The target is 6-phosphogluconolactonase from Actinomycetota.

Target sequence: MRLIVHDTPEDTSRAVAERIAGLAREADDRFTLGLSGGTTPAPAYRILAGTDLDWDRIDLWVSDERWVPWDHERSNGRMAMDVLAGPVGARLLRPPYGDGTDPDRSAAGYEEMLRQVLDDRRPDVIHLGMGDDGHTASLFPGTQALEEWHRWVVANWVPEQSEFRITSTYPLIWSARVVIVQAHGAGKAAALRDSFAGLTPAGKLGGGDAAVEWHVDRAAASLLD

Starting binder sequence: MTKIEKLKKEMTEKDWAIFEKYAKEMREIYKRFMPDLSEEELEKDIENYLELLYKARQEARKQ

Every structure and outcome here is a computed prediction, and nothing has been measured.

## Candidate 1

Once Asp45 to Gln and Arg57 to Ile are introduced, the predicted interaction weakens sharply. Arg57 hydrogen-bonds to the backbone of target Gly86 and Pro87, which isoleucine's hydrocarbon side chain cannot do. Gln45 gains a hydrogen bond to the backbone of target Tyr97, but the binder shifts and its Arg32 loses a salt bridge with target Glu112. The starting binder remains the working design.

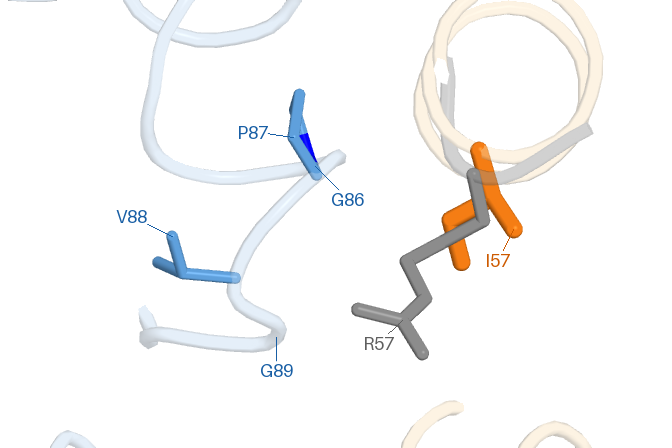
Arg57 to Ile beside target Gly86 and Pro87, with the old side chain gray, the new one orange and target residues blue. These views use one predicted model apiece and draw its polar contacts as dashes; the discussion ignores those that don't recur across predictions.

## Candidate 2

Ile18 to Leu, Ile29 to Val and Tyr30 to Phe push predicted binding far downward. Leu18 still rests on target Gly89, but the shorter Val29 no longer reaches target Glu112. Phe30 touches target Trp70 and Pro96 yet lacks the hydroxyl that bonded to the Tyr97 backbone. Either loss could contribute.

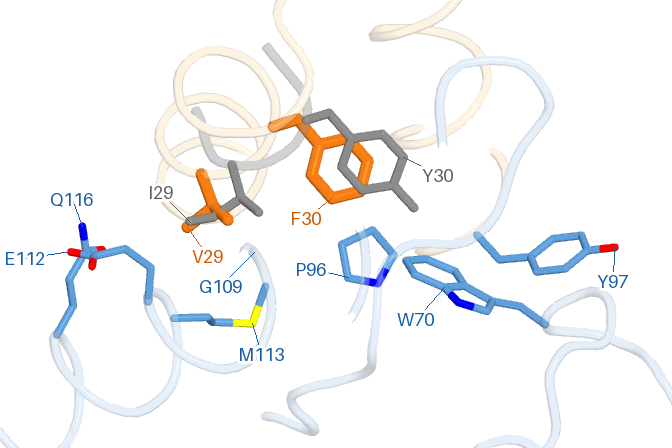
Ile29 to Val and Tyr30 to Phe, with target Trp70, Pro96, Tyr97, Glu112 and Met113.

## Candidate 3

With Tyr30 to His, Met34 to Ile and Arg57 to His in place, the target is predicted to be engaged far worse than by the working design. His30 drops the hydrogen bond to target Tyr97, Ile34 loses target Tyr97 and Arg105, and His57 makes no lasting contact. Histidine may be too short to bond as tyrosine and arginine do.

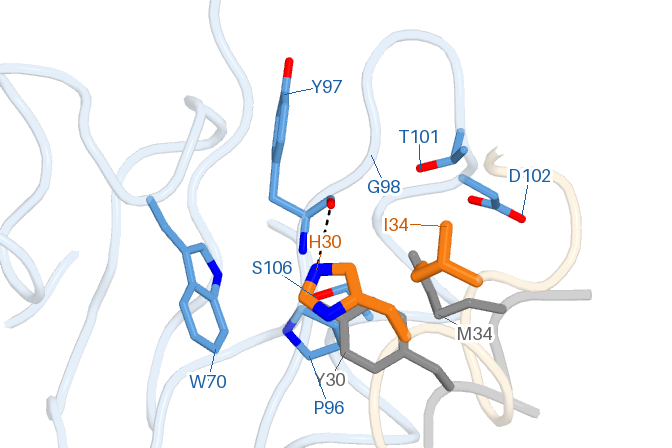
Met34 to Ile and Tyr30 to His near target Pro96, Tyr97, Thr101 and Ser106.

## Candidate 4

When Glu25 to Ala, Tyr30 to Phe, Asp36 to Glu and Arg57 to Asn are modeled, the complex is greatly destabilized. The binder cannot be placed reliably, so only the old contacts offer clues. Ala25 cannot form the salt bridge with target Arg91, and both Tyr30 and Arg57, which bond to target backbone, are gone.

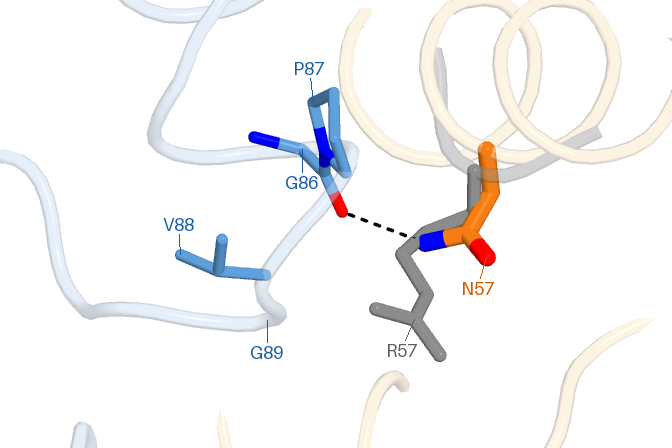
Arg57 to Asn alongside target Gly86, Pro87, Val88 and Gly89.

## Candidate 5

Tyr22 to Gln, Asp36 to Pro, Tyr49 to Glu and Arg57 to Gln seem, in the prediction, to hurt binding badly. The binder's position is again uncertain. Tyr49 lies against target Trp70 and Met81, a nonpolar surface that probably suits a ring better than a charge, though losing Arg57 could matter as much.

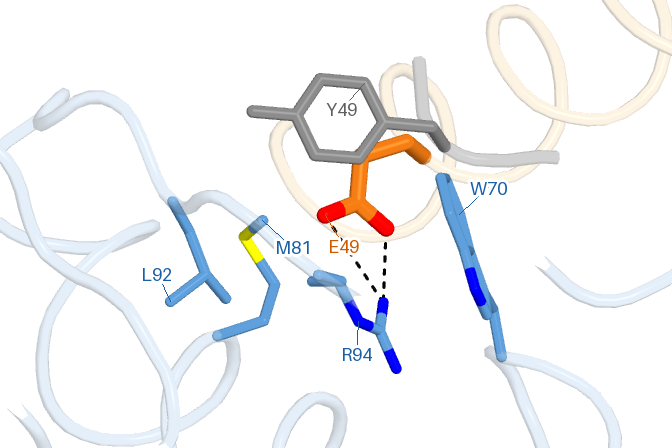
Tyr49 to Glu with target Trp70, Met81, Leu92 and Arg94.

## Candidate 6

Once Lys21 to Tyr, Ile29 to Val, Phe33 to Met and Met34 to Arg are introduced, the predicted interaction weakens greatly, leaving no trustworthy arrangement. Ile29 and Phe33 normally cover the target helix around Gly109 and Glu112. Thinning that cover, or adding a positive charge near target Arg105, may outweigh any relief from removing Lys21 beside target Arg91.

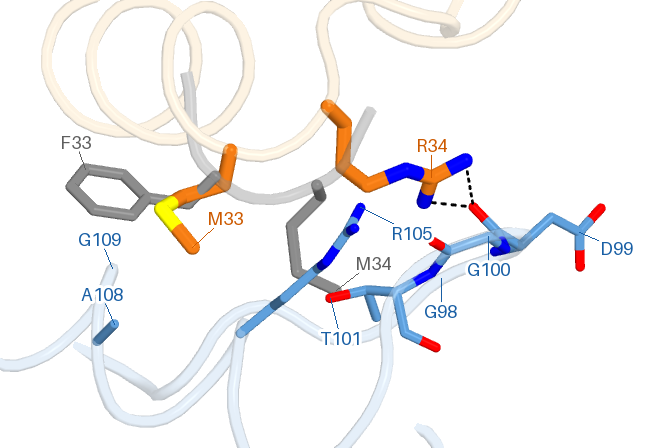
Met34 to Arg and Phe33 to Met near target Thr101, Arg105, Ala108 and Gly109.

## Candidate 7

Glu41 to Ala and Asp45 to Glu push predicted binding upward. In the binder's third helix, Asp45 only grazes target Trp70, whereas Glu45, one carbon longer, reaches target Tyr97. Binder Tyr30 also settles against Tyr97 as Met34 leaves it. Position 41 makes no stable contact either way, but its contribution cannot be excluded. This becomes the working design.

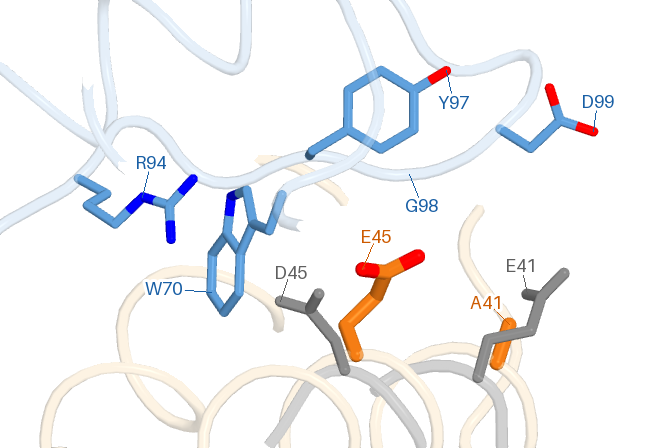
Asp45 to Glu and Glu41 to Ala facing target Trp70, Arg94, Tyr97 and Asp99.

## Candidate 8

With Glu45 to Ile and Leu52 to Tyr in place, predicted engagement is far poorer than the working design's, and the placement is unreliable. Leu52 fits against target Trp70, Asp71 and Arg78, where tyrosine may be too bulky. Ile45 also puts a branched hydrocarbon where a flexible acid met target Tyr97.

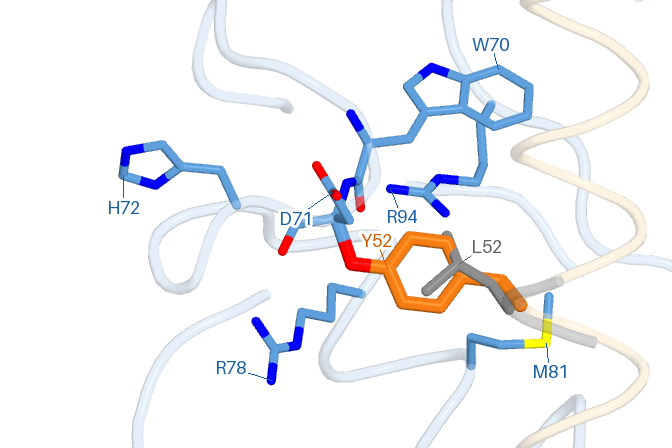
Leu52 to Tyr among target Trp70, Asp71, Arg78 and Met81.

## Candidate 9

When Lys14 to Asn, Met26 to Trp, Glu45 to Ala and Leu52 to Asp are modeled, the complex is strongly destabilized and has no dependable geometry. Met26 nestles among target Trp70, Pro96 and Met113, which tryptophan might crowd. Asp52 would bring like charge toward target Asp71, and Ala45 is probably too short to reach Tyr97.

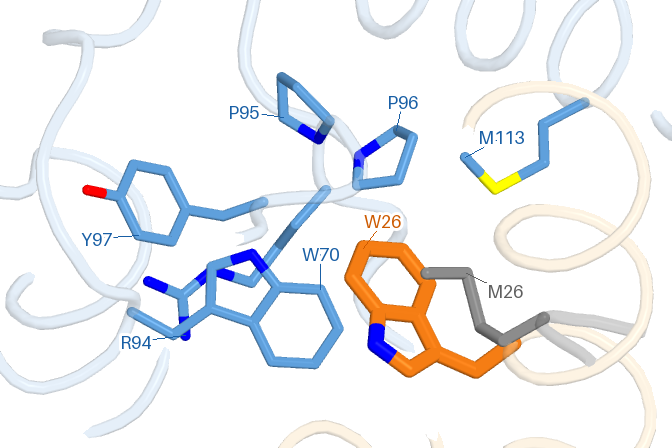
Met26 to Trp, laid onto the earlier design's pose, with target Trp70, Pro96 and Met113.

## Candidate 10

Lys14 to Leu and Met26 to Gln appear to hurt predicted binding severely. Leu14 gives up a salt bridge with target Asp56. Gln26 keeps target Trp70 but loses Pro96 and Met113, and binder Leu52 comes away from Trp70. A polar amide plausibly suits this hydrophobic patch poorly, although the two mutations are not separated.

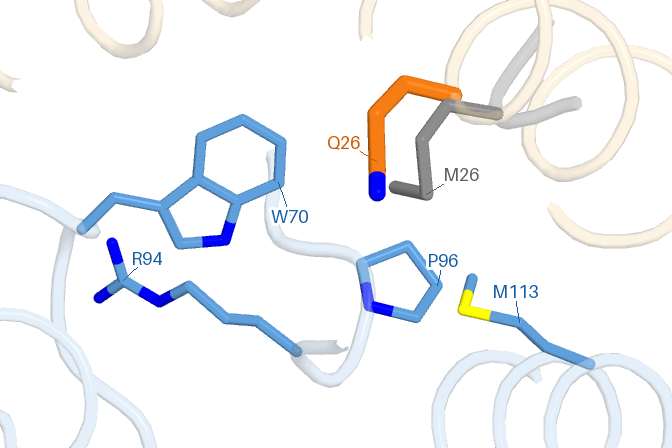
Met26 to Gln amid target Trp70, Arg94, Pro96 and Met113.

## Candidate 11

Once Tyr22 to His, Ile29 to Leu and Leu53 to Phe are introduced, the predicted interaction strengthens. Tyr22 touches target Leu93, while His22 lies against Ala90 and Arg91 and hydrogen-bonds to the Arg91 backbone. Leu29 contacts only target Met113, and Phe53 keeps target Met81. Binder Tyr30 gains target Met113, and Arg32 bonds to target Gln116.

The salt bridge from Lys14 disappears, suggesting that it is dispensable and that Gln26 was the larger problem in candidate 10. All three mutations enter the working design.

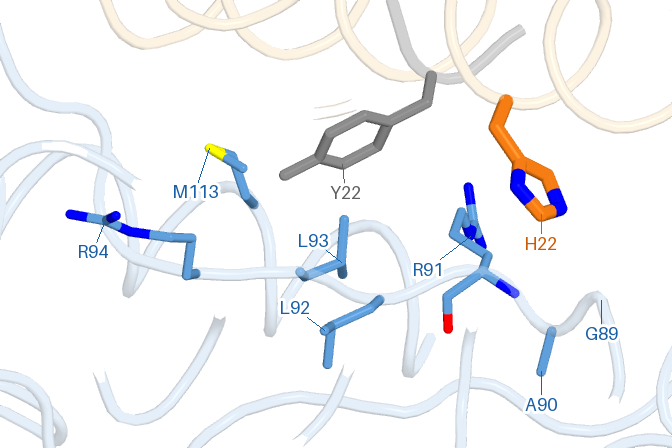
Tyr22 to His next to target Ala90, Arg91 and Leu93.

## Candidate 12

Lys14 to Glu, Arg32 to Lys, Asn48 to Asp and Leu50 to Gly move predicted binding upward. Their own contacts hardly explain this. Positions 14 and 50 stay off the target, Lys32 preserves the bond to target Gln116, and Asp48 remains on target Trp70 while bringing like charge near Asp71.

A subtle reseating may be responsible, since binder Leu29 gains target Leu93, Glu45 gains target Pro96, and Tyr49 bonds to the backbone of target Leu92. This is the new working design.

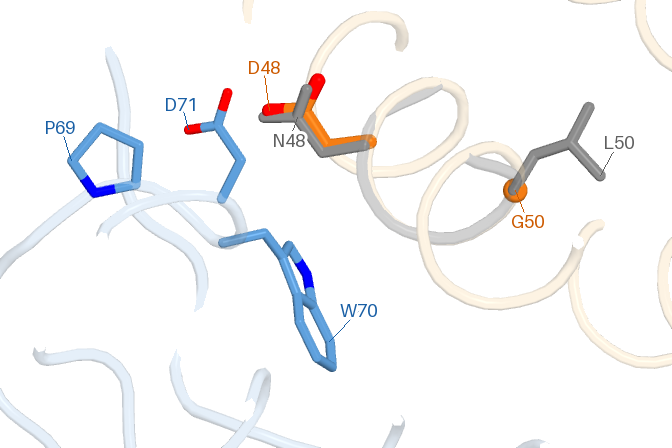
Asn48 to Asp and Leu50 to Gly, with target Pro69, Trp70 and Asp71.

## Candidate 13

With Glu25 to Thr, Met34 to Ile and Ala41 to Glu in place, the target is predicted to be engaged about as well as by the working design. Thr25 forfeits the salt bridge with target Arg91, and Ile34 loses target Ser106, Tyr110 and Met113. Glu41 may compensate by hydrogen-bonding to target Thr101 and the backbone of Asp99 and Gly100. The mutations are not kept.

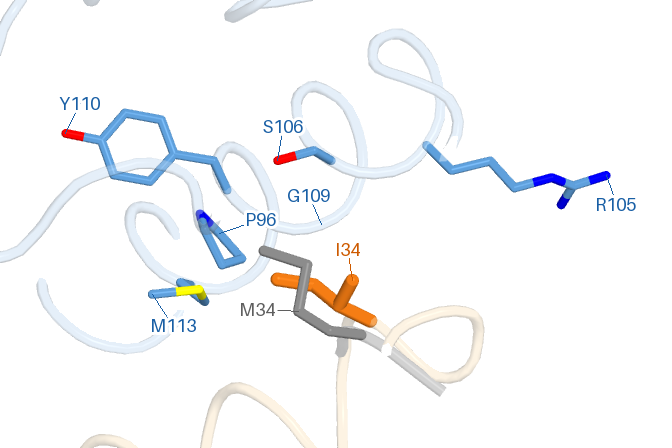
Met34 to Ile near target Pro96, Ser106, Gly109, Tyr110 and Met113.

## Candidate 14

When Lys9 to Leu, Met34 to Ala and Glu45 to Asp are modeled, the complex is about as stable as before. Position 9 is off the interface, and Ala34 touches only target Pro96. Asp45 keeps a hydrogen bond to target Trp70 but loses the salt bridge with Arg94 and the contacts with Pro96 and Tyr97. The contacts do not explain why this costs so little. The working design stands.

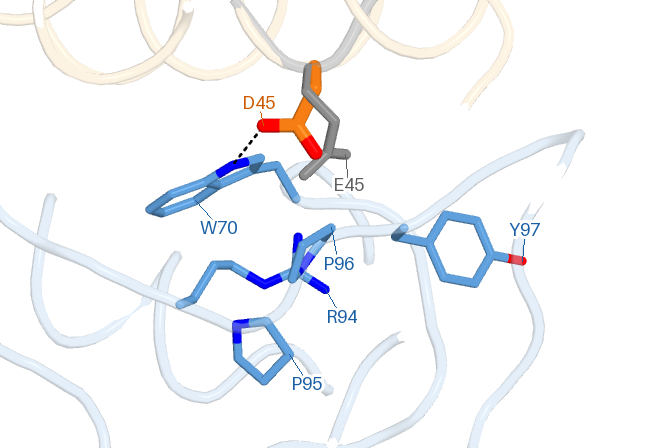
Glu45 to Asp with target Trp70, Arg94, Pro96 and Tyr97.

## Candidate 15

His22 to Gln and Met34 to Ala seem to matter little for predicted binding. Gln22 still touches target Arg91 and bonds to the backbone of Gly89 and Ala90, apparently standing in for histidine. Ala34 again retains only target Pro96, suggesting that methionine's wider reach is optional in this design. Neither mutation is carried forward.

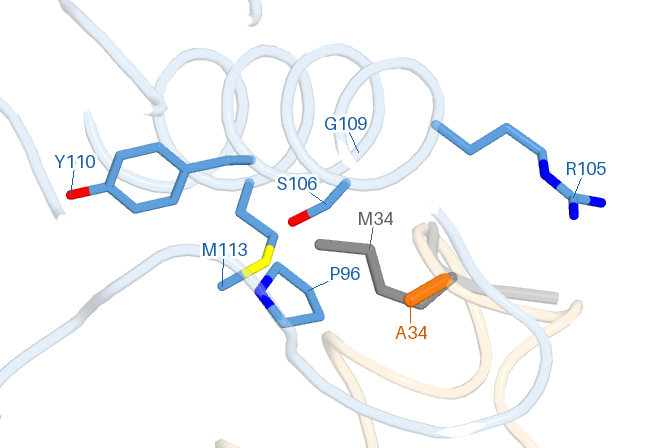
Met34 to Ala beside target Pro96, Ser106, Gly109, Tyr110 and Met113.

## What the predictions favor

The best design is candidate 12, which includes the mutations of candidates 7 and 11. It has a confidently modeled interface and is predicted to bind far better than the starting binder.

Final binder sequence: MTKIEKLKKEMTEEDWAIFEKHAKEMRELYKKFMPDLSEEALEKEIEDYGELFYKARQEARKQ

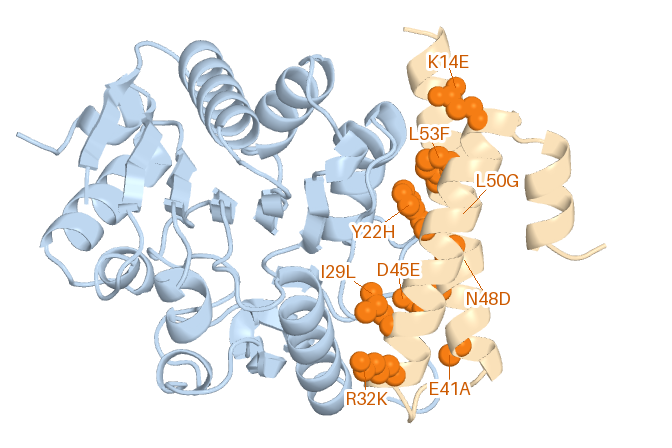
The final complex, with the target pale blue, the binder pale orange and side chains that differ from the start as orange spheres.

Because mutations always come in groups, each positional preference is an inference. The predictions favor a hydrophobic center, with binder Met26, Leu29, Tyr30 and Phe33 facing the target around Pro96 and Met113, and Tyr49, Leu52 and Phe53 covering target Trp70 and Met81.

Around that center, they favor side chains that bond to target backbone: histidine or glutamine at binder position 22, and arginine at 57, whose every replacement accompanies a large predicted loss. Position 45 favors an acid near target Trp70 and Arg94, with glutamate making richer contacts, though aspartate is tolerated in the improved design. That design also accepts smaller residues at 34 and threonine at 25.

The changes to avoid are polar or very bulky residues at 26, charged or bulky ones at 52, an acid at 49, valine at 29, and the replacement of Tyr30 or Arg57.